Researcher: The target is the uncharacterized Saccharomyces cerevisiae protein YDL144C: MSRILVIGAGGVGVITALSLWLKKESDVSLVVRSDYDRVLKHGYTIESCDYGRLEGWRPHHIYSSVEDAASAADNQGYNYIVVTTKNIIDGPVNSRVSNIIRPVLEKNKELHGPQLTTHILLVQNGIDIEKEIWAEFPREQYRYTVLSGIQLIGSTKIGSGHISQVGQDHLSCGAFDPQDAAAIQAANDFVRMYSNEGQNFVEFDPRVRYSRWKKLLYNAAINTSTALVGLDVPRCLEFGVNKKSTEIEVFHPAMREIIAIAASEGIIIEEEFITMFTEITRKKVFKPSMCVDCEKGQLMELEVILGNPIRIAKRNGVATPTLSILYNLLVLVQAKLKERKGLLKFDEKTATLVDE

The starting nanobody, numbered sequentially along its chain, is: QLQLVESGGGLVQAGGSLRLSCTASGSTESMGWFRQGPGKEREFVAVISGSGGKTYYVDSVKGRFTISRDNAKNTLYLQMNSLKSEDTAVYYCAARGYEGWSFDYWGKGTRVTVSS

Backbone model:
């Protein structure tokens, strides 16, 4: 029986915990920060297109923090750590994935030493997201694997303890290191534990890097553009000059640049995906996740979606005129959000940043 | 310890052709060509998939350069036609191993000089 800790209790995290709980093959723990007291008293109300309506639902365990989950008296060590939080590498240090998971990795090592391999599943957007884990946790000191979860789901927290899932759950799970046999096995095991008799769709992903670069076409072109202007995808397309300029002058060039960068890393993405990703949300009146985050005053996953690919492009000599404009404008939007949160201060008398 | 050895560089007049070769010491996944012109940063040129069925070229060489591979010989080729002075560079062969995430293996390069 696998012990699973899900970190992050937004729409994705709660449905992930529910799917694992329904399978009855796992001991499921969830870190529920701001909603902890509400969920402790009343459980979740879940309206799911996949799993139906649930009232008063809780996983086997809930905690108010990762440290509390790690230090719990009945903690026997977690086999899986499932990270569903946003990855804001330019944000507060305590929001770094390595810092978030460290208490669990240390506790697992204290309890079991080398006998427990910890499987870290990153259900987060972007590329190069695994590199922080490898840099911060040397393999000679820690026993772990790093897995990739690409989840396509329409699930949103619509109130305290209230989750609405209107889009079917699709999860692709694989190993970041394609030669790590333990990681491959752990990914296949997670696919089995997550699968719910056709109610969801989950598969093993043998080509994690290809899949993440492919999804980046949408994230780097559409998530970013909609976040910058505060519009849903249909409005971005219909408001363009002659109803064409947004896709022809913004979306398609950004996607072509991502294809070029992936190619310079040895990953060839078919150009047909430019049309596919432009069309899949053309008629769906909703805002992509980065746009929603920005409107809620939350920091964006800017570096893992745009910053990292641009840095790869510079290293490999690939031109990114469209991505660079989007990135630099969104850097300003991110700074505005940081200023509102008190993470950045500007001295108006000197017209300079404070602490310089 | 995969090793890559380029050959076929030389001096050629503008409008001319050259064919570069790169022999790998073992099997590879994707292989590609990069180049570094005088006083410039290294830049990506072209890539071919492990099977040889898919290719990608940067716009500046598309239609003039052809990348190919012979997997029985572990050899990568770059046929360069209609050469221009701006194609003058050291050309590097790069390979992705089956274990790798990016181009981790590099040759020492072969010099191509295009005279006007």
């Amino acid at each position: 029986m696998s012990r699973i800790l899900v970190i992050g209790a937004g729409g994705v995290g709660v449905i992930t915990a529910l799917s694992l709980w329904l399978k009855k093959e796992s001991d499921v723990s969830l870190v529920v920060r701001s909603d902890y007291d509400r969920v402790l008293k009343h459980g979740y109300t879940i309206e799911s297109c996949d799993y139906g309506r649930l009232e008063g639902w809780r996983p086997h365990h809930i905690y108010s923090s990762v440290e509390d989950a790690a230090s719990a008296a009945d903690n026997q060590g977690y086999n899986y750590i499932v990270v569903t939080t946003k990855n804001i590498i330019d944000g507060p240090v305590n929001s770094r994935v390595s810092n978030i998971i460290r208490p669990v990795l240390e506790k697992n090592k204290e309890l079991h030493g080398p006998q427990l391999t910890t499987h870290i599943l990153l259900v987060q957007n972007g590329i190069d997201i695994e590199k922080e884990i490898w840099a911060e946790f040397p393999r000679e000191q820690y026993r772990y694997t790093v897995l990739s979860g690409i989840q396509l789901i329409g699930s949103t927290k619509i109130g305290s303890g209230h989750i609405s899932q209107v889009g079917q759950d699709h999860l692709s799970c694989g190993a970041f290191d394609p030669q790590d046999a333990a990681a491959i096995q752990a990914a296949n095991d997670f696919v089995r534990m997550y699968s719910n008799e056709g109610q969801n769709f989950v598969e093993f992903d043998p080509r994690v890097r290809y899949s993440r670069w492919k999804k980046l076409l949408y994230n780097a072109a559409i998530n970013t553009s909609t976040a910058l202007v505060g519009l849903d995808v249909p409005r971005c397309l219909e408001f363009g000059v002659n109803k064409k300029s947004t896709e022809i002058e913004v979306f398609h060039p950004a996607m072509r640049e991502i294809i070029a960068i992936a190619a310079s890393e040895g990953i060839i993405i078919e150009e047909e995906f430019i049309t596919m990703f432009t069309e899949i949300t053309r008629k769906k009146v909703f805002k992509p996740s980065m746009c929603v985050d920005c409107e809620k005053g939350q920091l964006m996953e800017l570096e893992v979606i745009l910053g990292n690919p641009i840095r790869i492009a510079k290293r490999n000599g690939v031109a990114t005129p469209t991505l660079s404009i989007l990135y630099n404008l969104l850097v300003l939007v991110q700074a505005k959000l940081k200023e509102r949160k008190g993470l950045l201060k500007f001295d108006e008398k000197t017209a300079t940043l404070v602490d310089e | 310890q995969l090793q890559l050895v380029e050959s076929g560089g030389g001096l050629v007049q503008a409008g001319g052709s050259l064919r570069l070769s790169c022999t790998a010491s073992g099997s590879t996944e994707s292989m590609g060509w990069f180049r570094q012109g005088p006083g410039k940063e290294r830049e990506f040129v072209a890539v071919i998939s492990g099977s040889g069925g898919k290719t990608y070229y940067v716009d500046s060489v598309k239609g003039r350069f052809t990348i190919s591979r012979d997997n029985a010989k572990n050899t990568l080729y770059l046929q360069m036609n209609s050469l221009k002075s701006e194609d003058t560079a050291v050309y590097y062969c790069a390979a992705r191993g089956y274990e790798g995430w990016s181009f981790d293996y590099w040759g020492k390069g072969t010099r191509v000089t295009v005279s006007s």

Modeller: Every structure and binding outcome here is computed, not measured.

Researcher: What comes of S to A at position 30, S to N at 49 and G to P at 50 in the binder?

Modeller: Predicted affinity is about unchanged, so the parent sequence stays. Alanine still rests against target G266 but lacks the hydroxyl that hydrogen-bonds to its backbone, suggesting that bond is dispensable. Positions 49 and 50 have little or no contact either way.

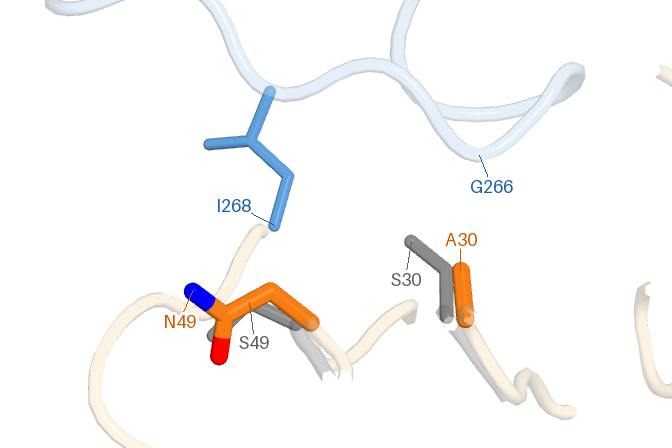
S to A at position 30 and S to N at 49 with target G266 and I268, showing old side chains gray, new ones orange and target residues blue. Each close-up shows one of several predicted models, with close polar atoms joined by dashes; only those that persist from model to model count as bonds in the text.

Researcher: And S to F at position 27, in CDR1?

Modeller: It is slightly inferior by the score and is dropped. Neither residue steadily touches the target. Binder E99 loses contact with target Q179, but nothing local explains the decline.

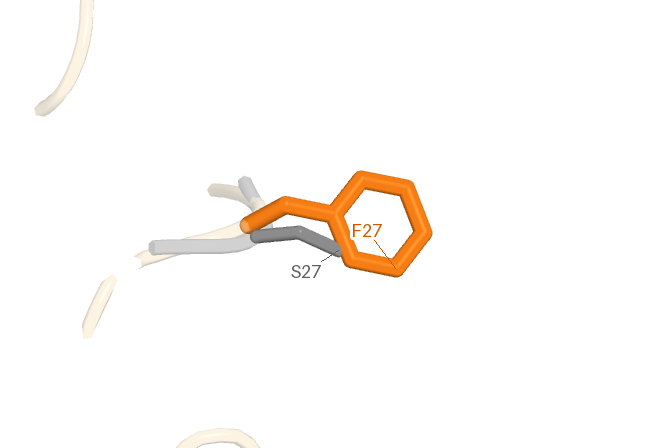
S to F at position 27, with no target residue close enough to draw.

Researcher: What about F to R at position 103, in CDR3?

Modeller: The two are about level by the score, and phenylalanine stays. Arginine gives up the ring's contacts with target S264, E265 and G266. Binder R96 picks up S264 and E265, which may compensate.

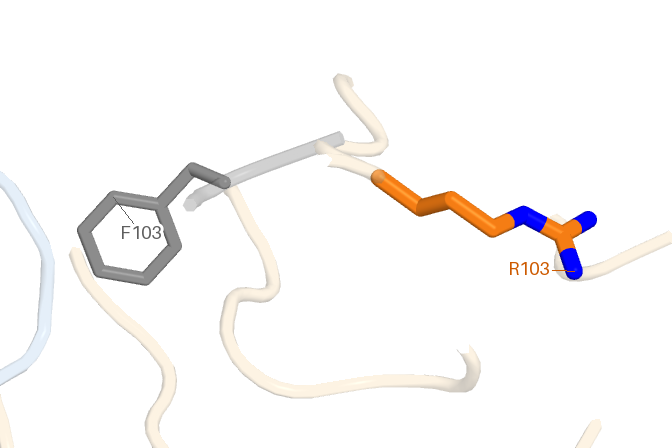
F to R at position 103, with the old binder overlaid on the new pose and no target residue near enough to draw.

Researcher: How does W to Y at position 101 fare?

Modeller: Predicted affinity increases, and the swap enters the parent sequence. Tyrosine keeps tryptophan's contacts with target W134, F176 and R209 and adds hydrogen bonds to E130 and the F176 backbone. Its hydroxyl plausibly suits this partly polar patch.

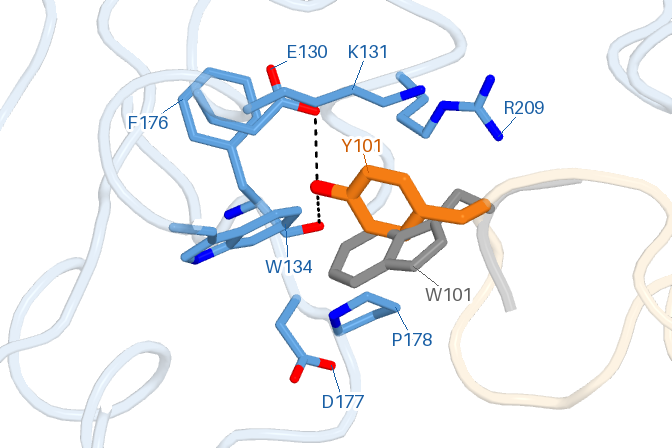
W to Y at position 101 among target E130, W134, F176 and R209.

Researcher: What does K to D at position 54, in CDR2, do?

Modeller: This is expected to be a weaker binder, so lysine stays. Both residues touch target I268, but the salt bridge to target E270 disappears. Placing a negative charge near that glutamate is the likely cost.

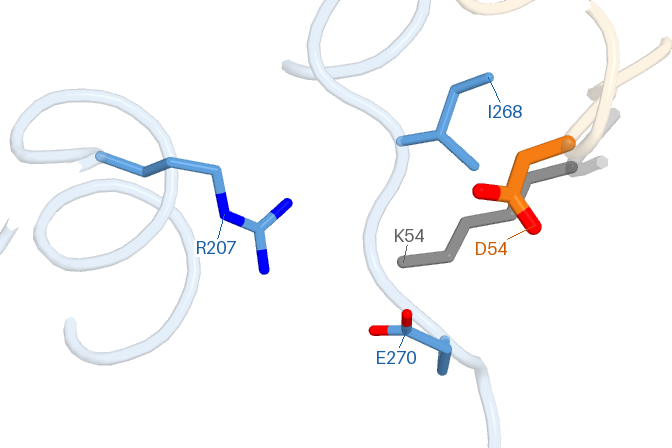
K to D at position 54 with target R207, I268 and E270.

Researcher: Suppose a round pairs Y to W at position 98 with E to S at 99.

Modeller: Predicted affinity hardly moves, and neither is kept. Either ring lies against target Q179, with W98 adding a backbone hydrogen bond, while position 99 only grazes that loop. Binder Y101 loses its bond to target F176, perhaps offsetting the gain.

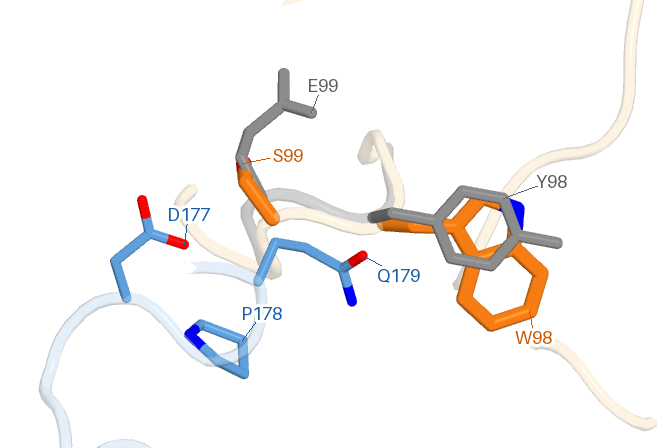
Y to W at position 98 and E to S at 99 beside target D177, P178 and Q179.

Researcher: And G to S at position 50 with Y to R at 101?

Modeller: The pair is slightly superior by the score, and both carry forward. The contacts don't explain why. Arginine loses tyrosine's hydrogen bonds and merely brushes target W134 and R209, while position 50 still has no lasting contact. Binder V47 does newly touch target G266.

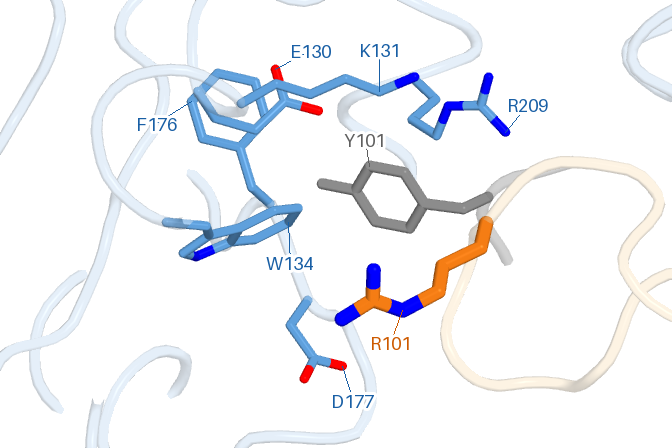
Y to R at position 101 with target E130, W134, F176 and R209.

Researcher: What follows from S to D at position 50, E to S at 99 and S to A at 102?

Modeller: Expected binding is much the same, so the parent sequence stands. Position 50 remains unengaged, and 99 and 102 only skim the target before and after, leaving apparently little to lose.

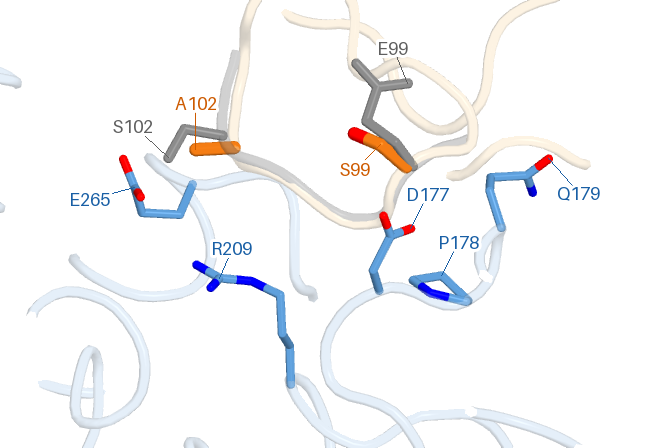
E to S at position 99 and S to A at 102 near target D177, Q179, R209 and E265.

Researcher: How about S to G at position 50, E to S at 99 and R to W at 101?

Modeller: Predicted affinity decreases, and the swaps are discarded. Yet tryptophan hydrogen-bonds to target E130 and nestles against K131, W134, F176 and R209, while binder S99 meets target Q179. These richer contacts don't account for the result.

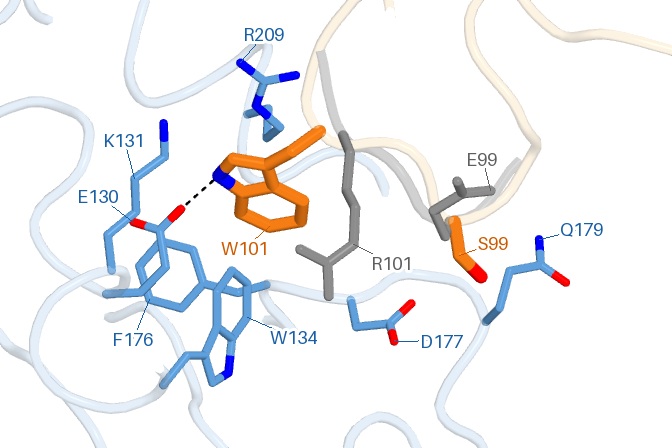
R to W at position 101 and E to S at 99 with target E130, W134, F176, Q179 and R209.

Researcher: And E to S at position 99 with G to S at 100?

Modeller: This is expected to be a slightly stronger binder and becomes the parent sequence. S99 hydrogen-bonds to target D177, though position 100 loses its backbone bond to target R209. Binder R101 gains a salt bridge to target D128 and contacts with K131 and R209. The serines may settle the loop so that arginine can engage, but neither earns the credit alone.

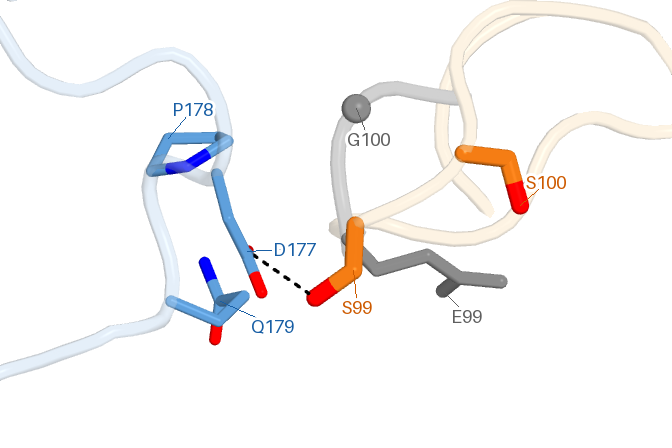
E to S at position 99 and G to S at 100 beside target D177, P178 and Q179.

Researcher: What of a round with S to D at position 50, Y to W at 98 and S to G at 99?

Modeller: It roughly ties by the score and isn't adopted. Glycine loses the bond to target D177, W98 only brushes Q179, and D50 grazes R207. Binder R101 loses its bridge to target D128, while a new bond from binder R96 to the target E265 backbone may compensate.

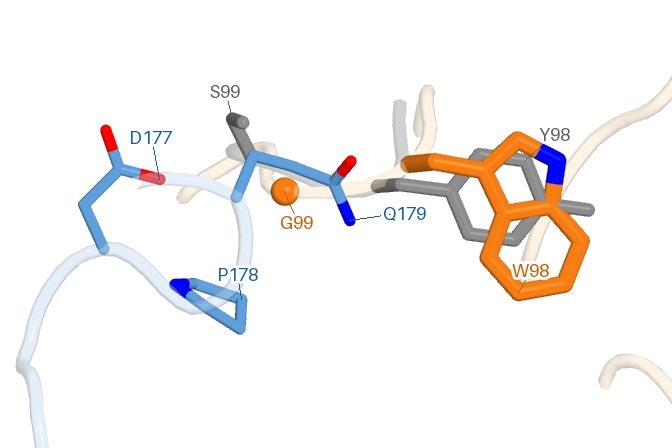
S to G at position 99 and Y to W at 98 with target D177, P178 and Q179.

Researcher: What about K to Y at position 54 with R to S at 96?

Modeller: Predicted affinity decreases sharply, and both are rejected. Tyrosine touches target I268 but cannot form the salt bridge to E270, and S96 loses contact with target G266. The binder's links to target D177 and D128 also go. This fits a need for positive charge at 54, though either swap could contribute.

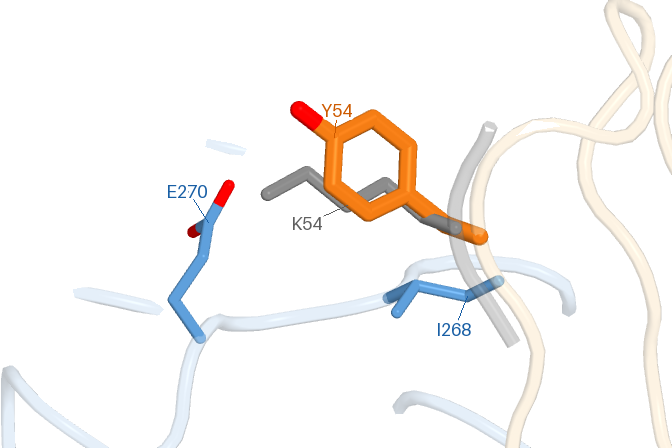
K to Y at position 54 with target I268 and E270.

Researcher: And S to G at position 50, S to E at 99 and S to G at 100?

Modeller: That set is slightly inferior by the score, so the serines stay. G100 regains its backbone bond to target R209, but position 99 loses its bond to target D177, and binder R101 its bridge to D128. This again suggests that the serines support the arginine.

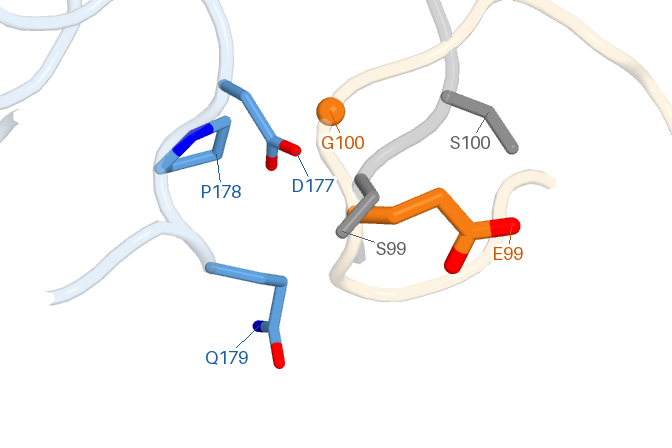
S to E at position 99 and S to G at 100 near target D177, P178 and Q179.

Researcher: How do S to D at position 50, S to G at 100 and F to W at 103 fare?

Modeller: A weaker binder is expected, and the parent sequence holds. Tryptophan keeps phenylalanine's contacts and adds a hydrogen bond to the target S264 backbone. However, binder S99 and R101 lose their links to target D177 and D128, which may outweigh it.

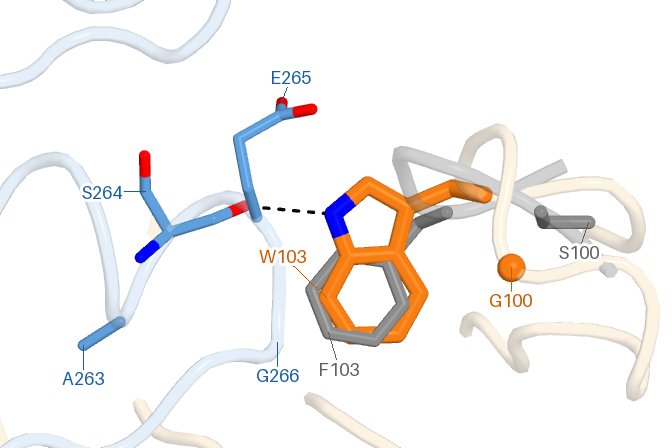
F to W at position 103 and S to G at 100 with target A263, S264, E265 and G266.

Researcher: Which design is best overall?

Modeller: The one with G to S at position 50, E to S at 99, G to S at 100 and W to R at 101. It is far superior to the start by the score, with a confidently predicted interface: QLQLVESGGGLVQAGGSLRLSCTASGSTESMGWFRQGPGKEREFVAVISSSGGKTYYVDSVKGRFTISRDNAKNTLYLQMNSLKSEDTAVYYCAARGYSSRSFDYWGKGTRVTVSS

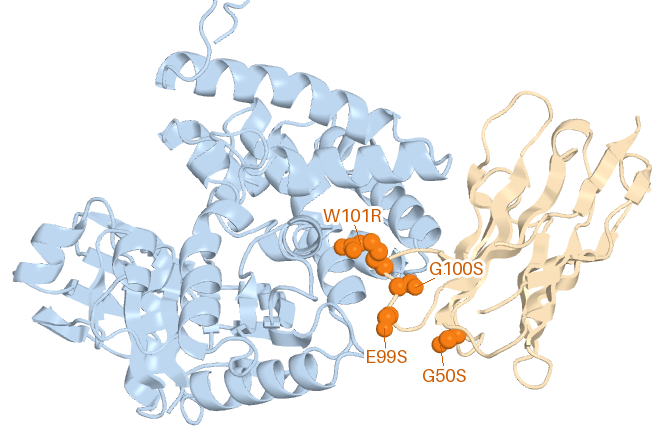
The whole final complex, target pale blue and binder pale orange, with side chains that differ from the start as orange spheres.

Researcher: What does this target want from a binder?

Modeller: The predictions favor positive side chains facing its acidic residues: binder K54 at target E270, and binder R101 at target D128 and E130. They also favor small polar serines at 99 and 100, with S99 bonding to target D177.

Binder F34, F44, V47 and Y56, never varied here, supply nonpolar contact around target A263, I268 and N316. Binder Y98 lies against target Q179, and binder R96 and F103 against target G266, though 98 and 103 tolerate some change.

The changes to avoid are those that remove the charge at 54 or pull CDR3 away from target D177 and D128 without compensation. A bulkier ring with more contacts does not by itself raise predicted affinity.